# Varying an antibody against a bacterial nucleotidyl transferase domain protein

The target is a bacterial polymerase nucleotidyl transferase domain-containing protein.

Target sequence: MVDRIVRGFAPEQVILFGSYARGEADKDSDVDLLVVLPKIEGSRRQKCVDIRVALHAMGLAKDIVILTPEELAAEKTISGTIGRAVEREGRILYERTH

Starting antibody Fv, numbered sequentially along each chain: VH: EVQLVQSGAEVKKPGSSVKVSCKASGGSFSIYVISWVRQAPGQGLEWMGVIDPSLGRINYAQKFQGRVTITADESTSTAYMELSSLRSEDTAVYYCARSRGFLNGLYSWGQGTLVTVSS VL: NFMLTQPHSVSESPGKTVTISCTRSSGSIGRYFLQWYQQRPGSAPTTVIYEGSNRPSGVPDRFSGSIDSSSNSASLTISGLKTEDEADYYCQSAEIKYLIQVFGGGTKLTVL

Structure prediction before any mutation:
């Protein structure tokens, strides 16, 4: 399934965060994923929907966030952002090799 | 190409601990995760755990939880695996291997470290 | 938790094609990347297929990997079989729910 994100969207990274990254997930927990895209053209909302559709067959509930590398770097220092949460608890599931 | 060089073979008594090192050379240590995998004589590969040195994130296989400690020193580009309360069943070759992320494939493997546990 | 099941051994003649299977016990095999490793006697494993069907530099194109969702299995195919291909082969996959990685039991390939 991460393979579908990689082939369909060419991300720089896919990062797990939230309860699954902390080892605190239960049967009702969502899988929280940050998909880092080199750039985001057009609607961010539609891009998130497209990624969720590509992952729907996994059968796990998913909460998808997208950021560029620049946005992630900027968010790392700002309380209440996804970039901050990912810096504290993120686990890299996938990183693109050149 | 980044290479992984492991510490030398060890002979240990039951009840003791062993700490195996895995040094990365030829590239940045911080862009990889390090997995530890063991292989008992005549047996298959068994995953023990993983560390992401850049994030300090560690996960252990349930079988080894409580006996294994995986650490890393980014300044020396070295990962460590310590297994405590050794038994004869822990006699194996211990490998480190690296990937970019948890789901990425293991790209390179260390040469292996034989740990023999005997009375 | 899940298991990856491989045949204990396979054999085939030089120049022929062999296929090694890897069947996942639970959860869809297509959910995560699947890897294949080769291990010659007395040596560390080396990667022959990573992240689905990719070959590392130096792995010949006669090695290929595939996924069959209907049987929930993966296959490593080696065409133009050579005596140097005689080795043990392991599949490997992962799972996010428990944050674990699992190796198959291994397959000894004999080239007759």
């Amino acid at each position: 399934m991460v393979d579908r994100i990689v082939r369909g969207f060419a991300p720089e990274q896919v990062i797990l965060f939230g309860s699954y990254a902390r080892g605190e997930a239960d049967k009702d927990s969502d899988v929280d994923l940050l998909v880092v895209l080199p750039k985001i053209e057009g609607s961010r909302r539609q891009k998130c929907v497209d990624i969720r559709v590509a992952l729907h067959a996994m059968g796990l509930a998913k909460d998808i966030v997208i950021l560029t590398p620049e946005e992630l770097a900027a968010e790392k220092t700002i309380s209440g952002t996804i970039g901050r949460a990912v810096e504290r608890e993120g686990r890299i599931l996938y990183e693109r090799t050149h | 190409e980044v290479q992984l060089v492991q510490s030398g073979a060890e002979v240990k008594k039951p009840g003791s601990s062993v700490k195996v090192s895995c040094k990365a050379s030829g590239g940045s240590f911080s862009i990889y995760v390090i997995s530890w995998v063991r292989q008992a004589p005549g047996q298959g590969l068994e995953w023990m755990g993983v560390i992401d040195p850049s994030l300090g994130r560690i996960n252990y296989a349930q079988k080894f939880q409580g006996r294994v400690t995986i650490t890393a020193d980014e300044s020396t580009s070295t990962a460590y695996m310590e297994l405590s309360s050794l038994r004869s069943e822990d006699t194996a070759v211990y490998y480190c291997a690296r990937s970019r992320g948890f789901l990425n494939g293991l790209y390179s493997w260390g040469q292996g470290t034989l740990v023999t546990v005997s009375s | 938790n899940f298991m990856l099941t491989q045949p204990h051994s396979v054999s085939e003649s030089p120049g022929k094609t062999v296929t090694i299977s890897c069947t996942r016990s639970s959860g869809s095999i297509g959910r995560y990347f699947l890897q294949w490793y080769q291990q010659r006697p007395g040596s560390a494993p080396t990667t022959v297929i990573y992240e689905g069907s990719n070959r590392p530099s130096g792995v010949p194109d006669r090695f290929s990997g595939s996924i069959d969702s209907s049987s929930n299995s993966a296959s490593l195919t080696i065409s133009g079989l050579k005596t140097e291909d005689e080795a043990d082969y392991y599949c490997q996959s992962a799972e996010i729910k428990y944050l674990i990685q699992v190796f198959g039991g291994g397959t000894k390939l004999t080239v007759l």

Every structure and outcome here comes from computational prediction rather than measurement.

## Step 1: VH Arg100His

Which is predicted to bind more tightly, VH Arg100His or the starting design? The starting design, so it remains the template, the best design so far and the basis for the next replacement.

VH Arg100, in CDR-H3, forms a salt bridge with target Glu95 and rests against target Thr97. Histidine is shorter and mostly uncharged, so it probably cannot sustain that pairing, though its own placement is uncertain.

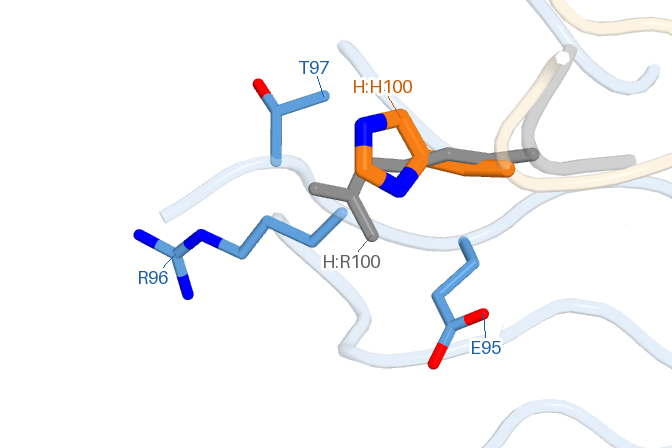
VH Arg100His, with the old side chain in gray, the new one in orange, and target Glu95, Arg96 and Thr97 in blue. Dashes in these pictures mark polar contacts in a single prediction; only those that persist from model to model count as bonds in the text.

## Step 2: VH Asn104Thr

What does VH Asn104Thr do to predicted binding? It reduces it, and the template stays.

VH Asn104, also in CDR-H3, lies against target Tyr94 and hydrogen-bonds to the backbone of target Glu95. The variant cannot be modelled reliably, but threonine's hydroxyl sits closer to the main chain than asparagine's amide and may fall short of that bond.

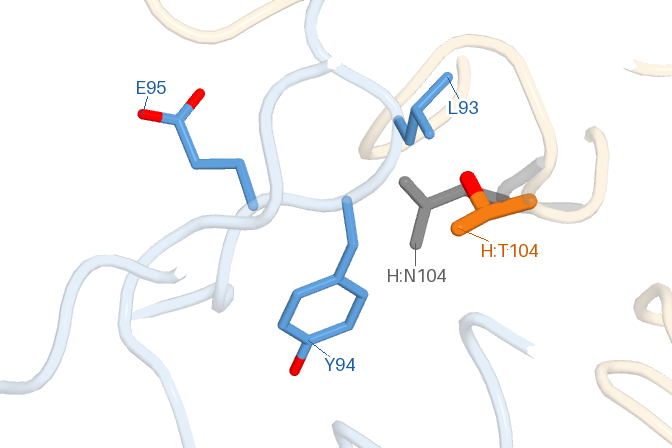
VH Asn104Thr beside target Leu93, Tyr94 and Glu95.

## Step 3: VH Arg57Glu + VH Arg100Tyr

Which way does VH Arg57Glu + VH Arg100Tyr shift expected affinity? Downward, so neither is kept.

VH Arg57, in CDR-H2, hydrogen-bonds to the backbone of target Arg88 and touches target Glu89 and Arg91. A glutamate side chain cannot donate that bond, while tyrosine at VH 100 gives up the salt bridge. Either could explain the drop.

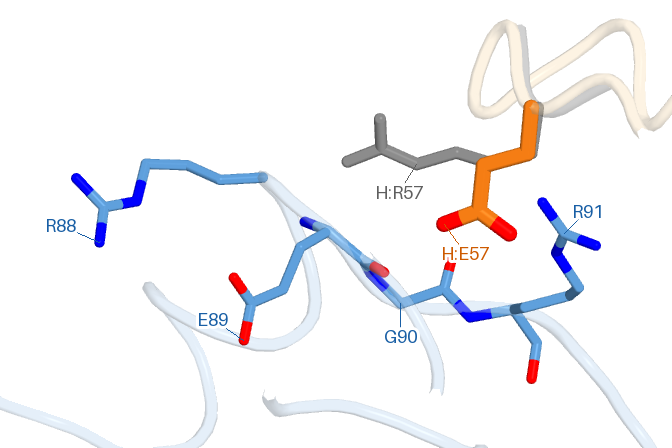
VH Arg57Glu overlaid on the template's pose, near target Arg88, Glu89 and Arg91.

## Step 4: VH Arg100Leu

Does VH Arg100Leu or the template bind more tightly in the prediction? The template does.

Leucine preserves some of arginine's hydrocarbon surface but offers no charge to target Glu95. Its contacts are uncertain, yet the result suggests that nonpolar packing is not enough here.

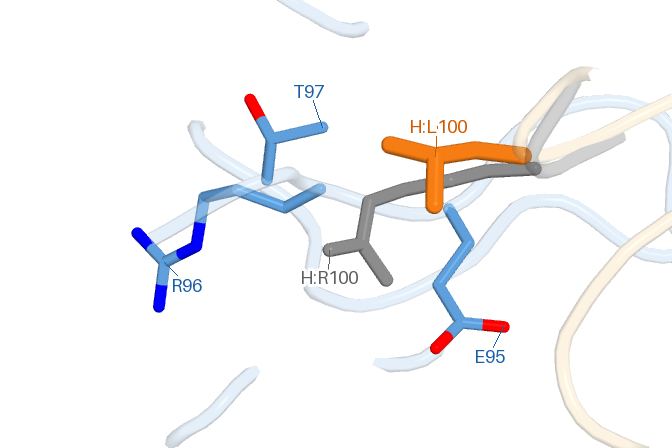
VH Arg100Leu overlaid on the template's pose, with target Glu95, Arg96 and Thr97.

## Step 5: VH Arg100Tyr + VH Asn104Tyr

What's the computed binding outcome of VH Arg100Tyr + VH Asn104Tyr? A reduction, and both are dropped.

The original residues hold target Glu95 in two ways, arginine by its side chain and asparagine by its backbone. Bulky, neutral rings probably reproduce neither geometry, although this pair cannot show which loss matters more.

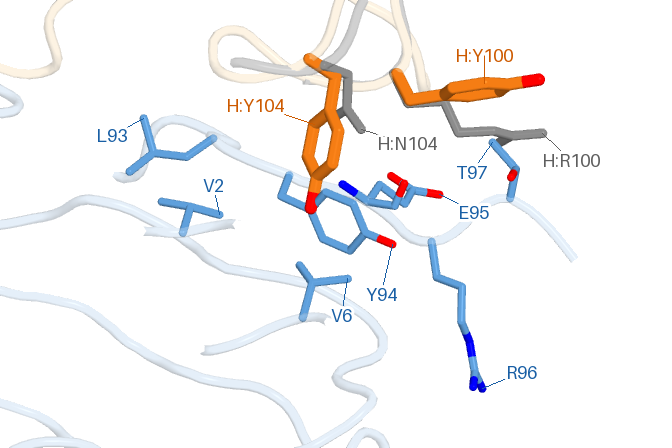
VH Arg100Tyr + VH Asn104Tyr superimposed on the template's pose, near target Tyr94, Glu95 and Thr97.

## Step 6: VL Ile96Tyr

Does VL Ile96Tyr move predicted affinity up or down? Down, so isoleucine stays.

VL Ile96, in CDR-L3, nestles against target Leu16 and Leu93. Tyrosine may be too long, or too polar at its tip, for this hydrophobic patch; there is no dependable structure to distinguish the two explanations.

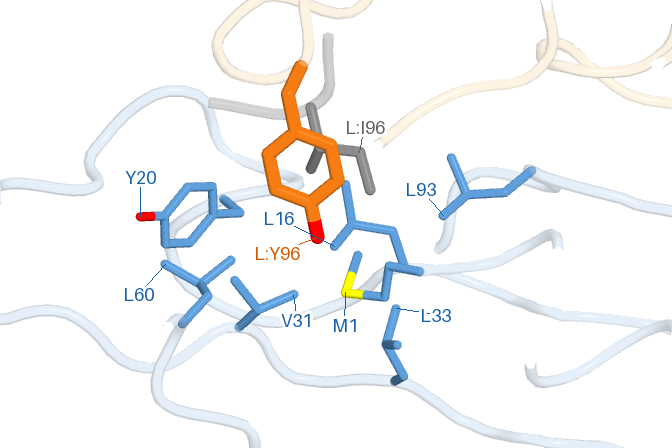
VL Ile96Tyr among target Met1, Leu16, Tyr20 and Leu93.

## Step 7: VH Asn104Ser

Between VH Asn104Ser and the template, which is the tighter predicted binder? The template.

Serine is small and unbranched, so crowding is an unlikely cause. Like threonine, it probably lacks the reach to bond with the backbone of target Glu95 while covering target Tyr94.

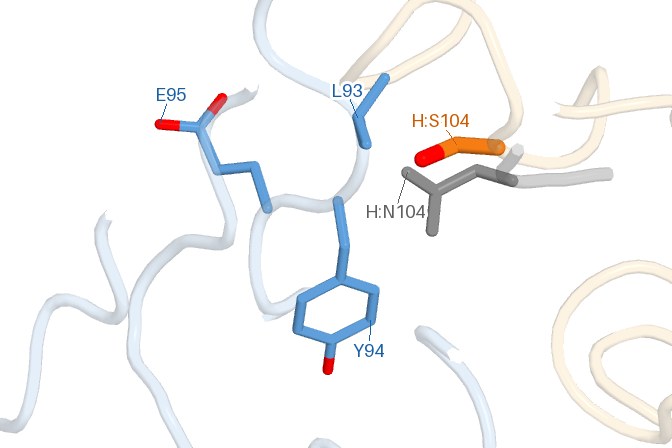
VH Asn104Ser next to target Leu93, Tyr94 and Glu95.

## Step 8: VH Asn104Arg

How does modelled binding respond to VH Asn104Arg? It weakens, and asparagine is retained.

Arginine has ample reach and can donate hydrogen bonds, but it may overshoot the backbone of target Glu95. With shorter and longer residues both losing, the position seems to need a polar group at a particular distance.

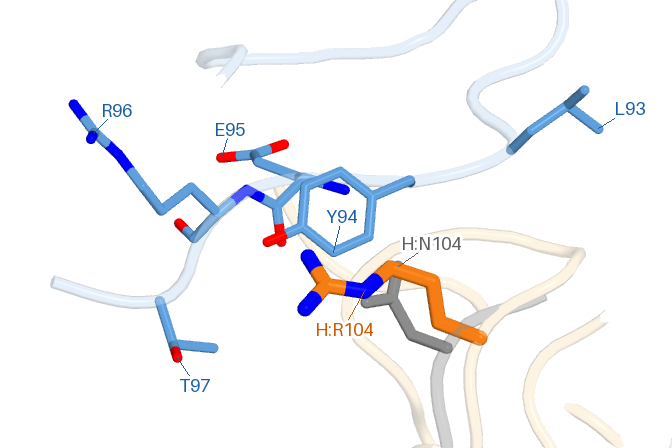
VH Asn104Arg overlaid on the template's pose, along target Leu93 to Thr97.

## Step 9: VH Val33Leu

In which direction does VH Val33Leu shift predicted affinity? Upward, and this variant becomes the template.

VH Val33, in CDR-H1, has no consistent contact with the target. Leucine extends a carbon farther and just grazes target Ile92, perhaps filling a little space at the rim. Meanwhile, VL Arg31 loses its backbone hydrogen bond with target Val2, so the contacts do not fully explain the gain.

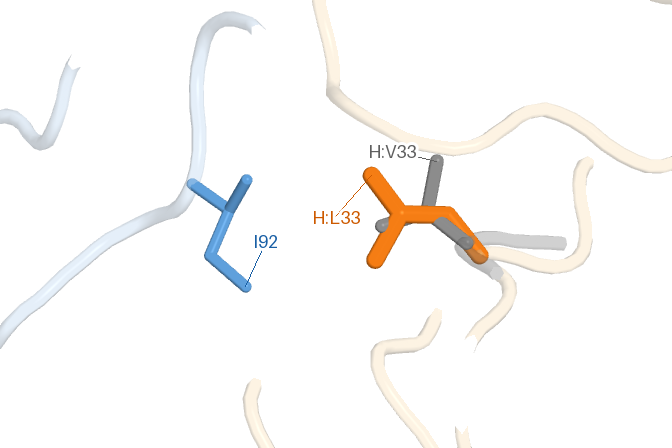
VH Val33Leu beside target Ile92.

## Step 10: VH Gly101Leu

Which is expected to hold the target more tightly, VH Gly101Leu or the new template? The template, by a wide margin.

VH Gly101 only skims target Ile92, Leu93 and Tyr94, but its CDR-H3 neighbours bond to this strand backbone to backbone. A side chain could push the two apart, or disfavor a bend that glycine adopts easily.

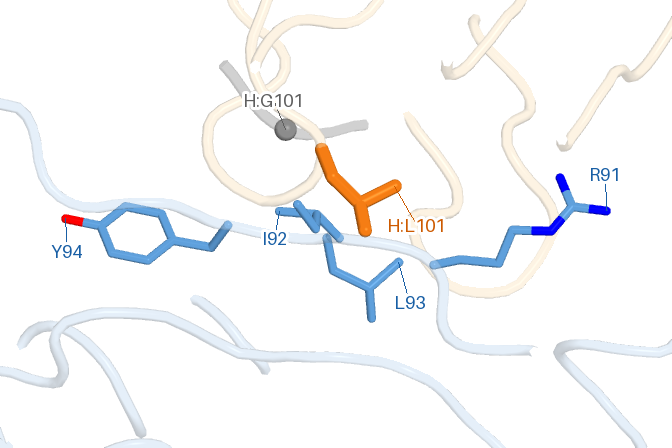
VH Gly101Leu superimposed on the template's pose, along target Arg91 to Tyr94.

## Step 11: VH Arg100His + VL Leu99Glu

What happens to predicted binding with VH Arg100His + VL Leu99Glu? It falls sharply, and the template stands.

VL Leu99, in CDR-L3, leans on target Arg91. Glutamate might pair with that arginine, but no trustworthy structure shows this. The histidine, already unfavorable alone, presumably sacrifices the salt bridge to target Glu95, leaving the glutamate's own effect unknown.

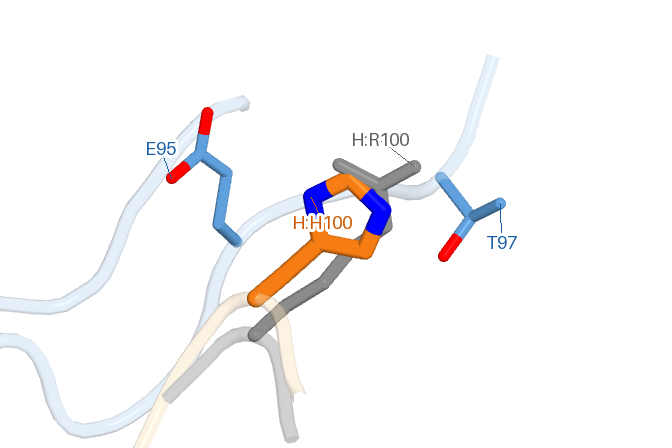
VH Arg100His with target Glu95 and Thr97.

## Step 12: VH Arg57Tyr + VH Arg100Asn

Where does VH Arg57Tyr + VH Arg100Asn take computed affinity? Far downward, so neither carries forward.

VH Arg57 sits close to target Arg91, and a neutral tyrosine could ease their repulsion. Any such relief seems outweighed by removing the side chains that bond to target Glu95 and the backbone of target Arg88.

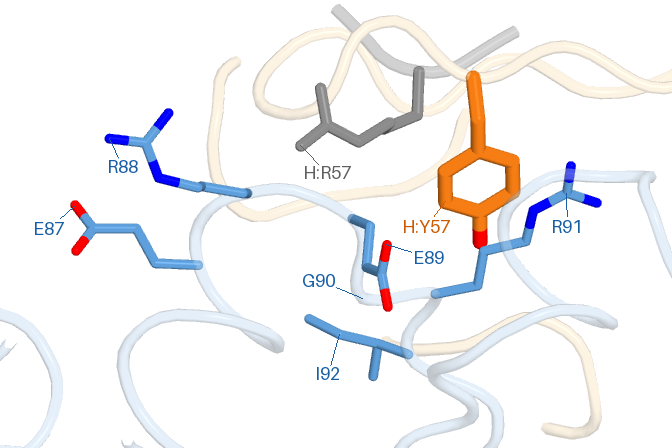
VH Arg57Tyr near target Arg88, Glu89 and Arg91.

## Step 13: VH Asn104Trp

Set VH Asn104Trp against the template: which has the stronger predicted binding? The template, by far.

Tryptophan could in principle stack on target Tyr94, but the variant finds no convincing pose. Its large ring probably cannot fit where asparagine's compact amide meets the backbone of target Glu95.

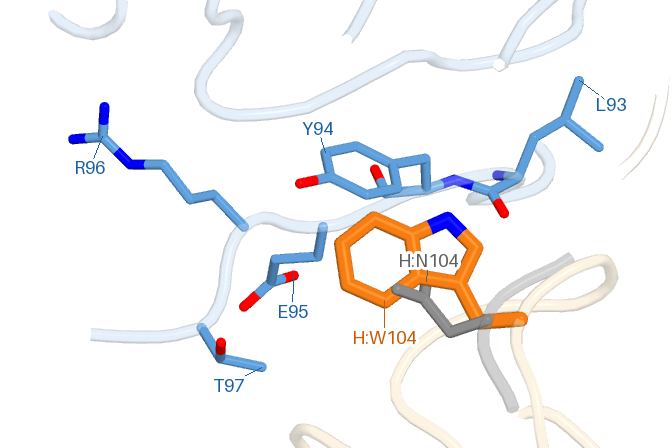
VH Asn104Trp overlaid on the template's pose, along target Leu93 to Thr97.

## Step 14: VH Arg57Phe + VH Gly101Ile

What's the expected binding outcome of VH Arg57Phe + VH Gly101Ile? A large reduction, leaving the template unchanged.

Phenylalanine cannot take over the hydrogen bond to the backbone of target Arg88, and isoleucine adds bulk beside the target strand. Step 10 suggests that losing the glycine could suffice, but the effects are not separated here.

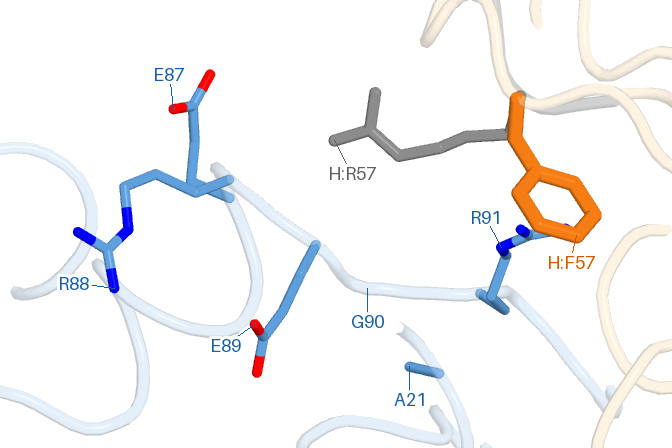
VH Arg57Phe superimposed on the template's pose, near target Ala21, Arg88 and Arg91.

## Step 15: VH Leu55Lys

Is affinity predicted to rise or fall with VH Leu55Lys? To rise, and the lysine joins VH Leu33 in the template.

Before the replacement, VH Leu55 in CDR-H2 merely brushes target Gly90. Lysine lies against target Glu87, where its positive charge plausibly suits the acidic surface, although no salt bridge is modelled. Elsewhere, VL Leu99 gains contact with target Leu16.

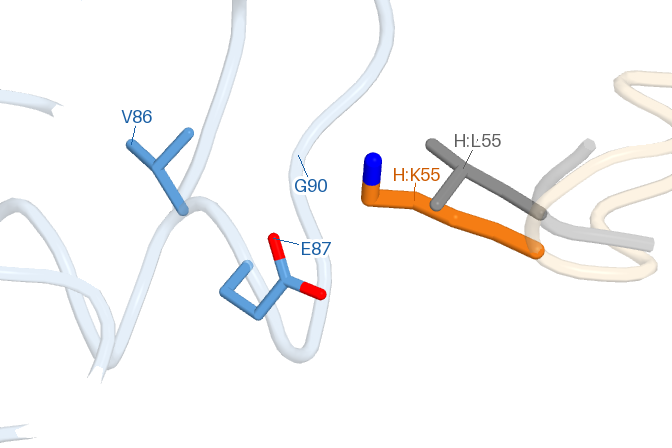
VH Leu55Lys beside target Val86, Glu87 and Gly90.

## Step 16: VH Gly101Ala

Which binds more tightly in the model, VH Gly101Ala or the updated template? The template, and the gap is large.

Alanine adds only a methyl group where glycine passes target Ile92, Leu93 and Tyr94. That even this is costly suggests either no spare room or a backbone shape that needs glycine. The variant's structure is too uncertain to say which.

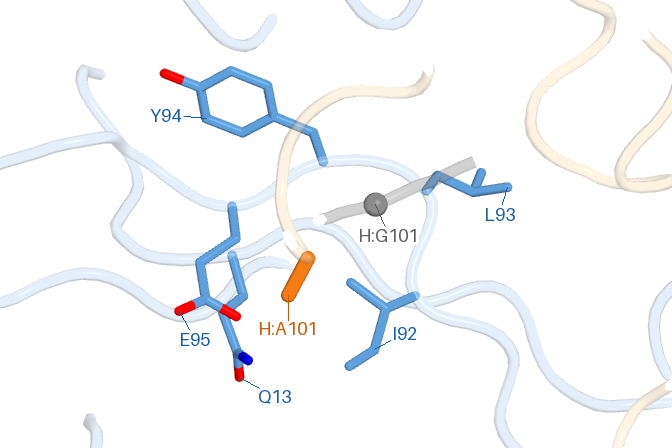
VH Gly101Ala overlaid on the template's pose, with target Gln13 and Ile92 to Glu95.

## Step 17: VH Phe102Tyr + VL Phe33Thr

What does VH Phe102Tyr + VL Phe33Thr do to predicted binding? It improves it greatly, and both enter the template.

VH Tyr102 keeps the backbone hydrogen bonds to target Ile92 and Leu93. Its side chain trades contact with Leu93 for packing and a hydrogen bond with target Arg91, a role suited to a ring bearing a hydroxyl. In CDR-L1, VL Phe33 covers target Val2, Asp3, Val6 and Tyr94, whereas threonine scarcely reaches Asp3.

The pose also shifts. VL Arg31 and VL Tyr32 gain backbone hydrogen bonds to target Asp3, and the tyrosine settles against it. VL Arg31 loses its bond with target Met1, and VH Arg57 lets go of target Arg88 and Glu89. Removing the VL ring may permit this rearrangement, but neither replacement can be credited alone.

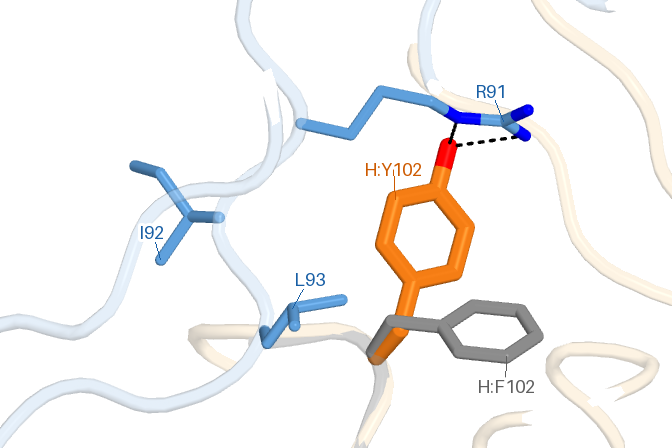
VH Phe102Tyr with target Arg91, Ile92 and Leu93.

## Step 18: VH Tyr102Phe + VH Leu103Phe

Which way does VH Tyr102Phe + VH Leu103Phe move expected affinity? Downward, so the template is retained.

Both positions keep their backbone bonds, and VH Phe103 touches target Val2 and Leu93 as leucine does. VH Phe102, however, leaves target Arg91 for Leu93, giving up a hydrogen bond. New contacts from VH Arg57 to target Arg22 and from VL Thr33 to target Val2 apparently do not compensate. The missing hydroxyl is a plausible cause, though extra bulk at VH 103 may contribute.

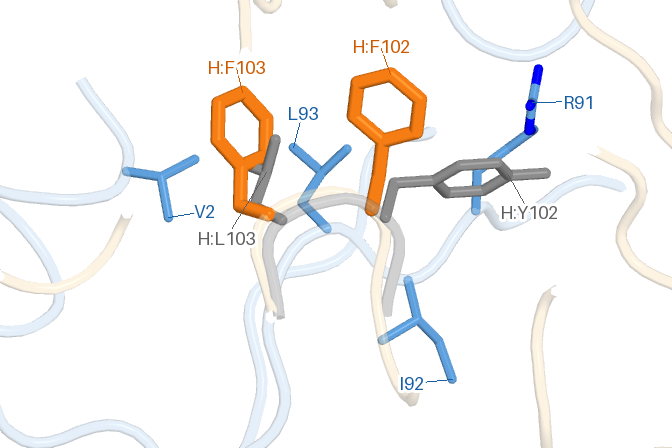
VH Tyr102Phe + VH Leu103Phe beside target Val2, Arg91, Ile92 and Leu93.

## The resulting design

The best design is the one from step 17, predicted to bind far better than the start. It carries VH Val33Leu + VH Leu55Lys + VH Phe102Tyr + VL Phe33Thr, and its interface is modelled with confidence.

Final sequence: VH: EVQLVQSGAEVKKPGSSVKVSCKASGGSFSIYLISWVRQAPGQGLEWMGVIDPSKGRINYAQKFQGRVTITADESTSTAYMELSSLRSEDTAVYYCARSRGYLNGLYSWGQGTLVTVSS VL: NFMLTQPHSVSESPGKTVTISCTRSSGSIGRYTLQWYQQRPGSAPTTVIYEGSNRPSGVPDRFSGSIDSSSNSASLTISGLKTEDEADYYCQSAEIKYLIQVFGGGTKLTVL

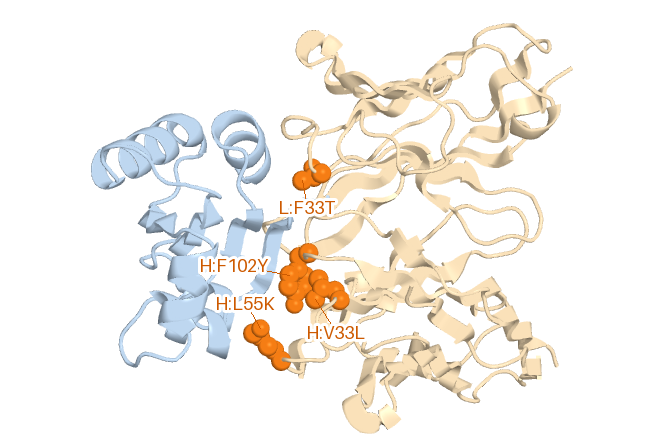
The whole final complex, with the target in pale blue, the binder in pale orange and side chains that differ from the start as orange spheres.

## What this target wants from a binder

The predictions favor a CDR-H3 that follows the target strand from Arg91 to Glu95. VH Arg100 supplies a long, positive side chain for target Glu95, VH Gly101 stays free of bulk, and VH Asn104 offers a compact amide to the target backbone. VH Tyr102 and VH Leu103 pair with the strand through their main chains, with the tyrosine engaging target Arg91 and the leucine covering target Val2 and Leu93.

Around that core, they favor leucine over valine at VH 33, and lysine at VH 55, which ends up against target Arg88 to Gly90. Aliphatic residues remain at VL 96 and VL 99, touching target Met1 and Arg91 respectively. Threonine at VL 33 is favored together with VH Tyr102, in a pose where CDR-L1 bonds to target Asp3. VH Asn59 and VL Glu51 add hydrogen bonds to target Arg91 and Tyr94 respectively, though neither is tested by replacement.

The predictions argue against removing the charge at VH 100, adding even a methyl at VH 101, shortening or enlarging VH Asn104, and placing tyrosine at VL 96. Replacements at VH 57, VH 103 and VL 99 appear only in losing pairs, so the case against them is less certain.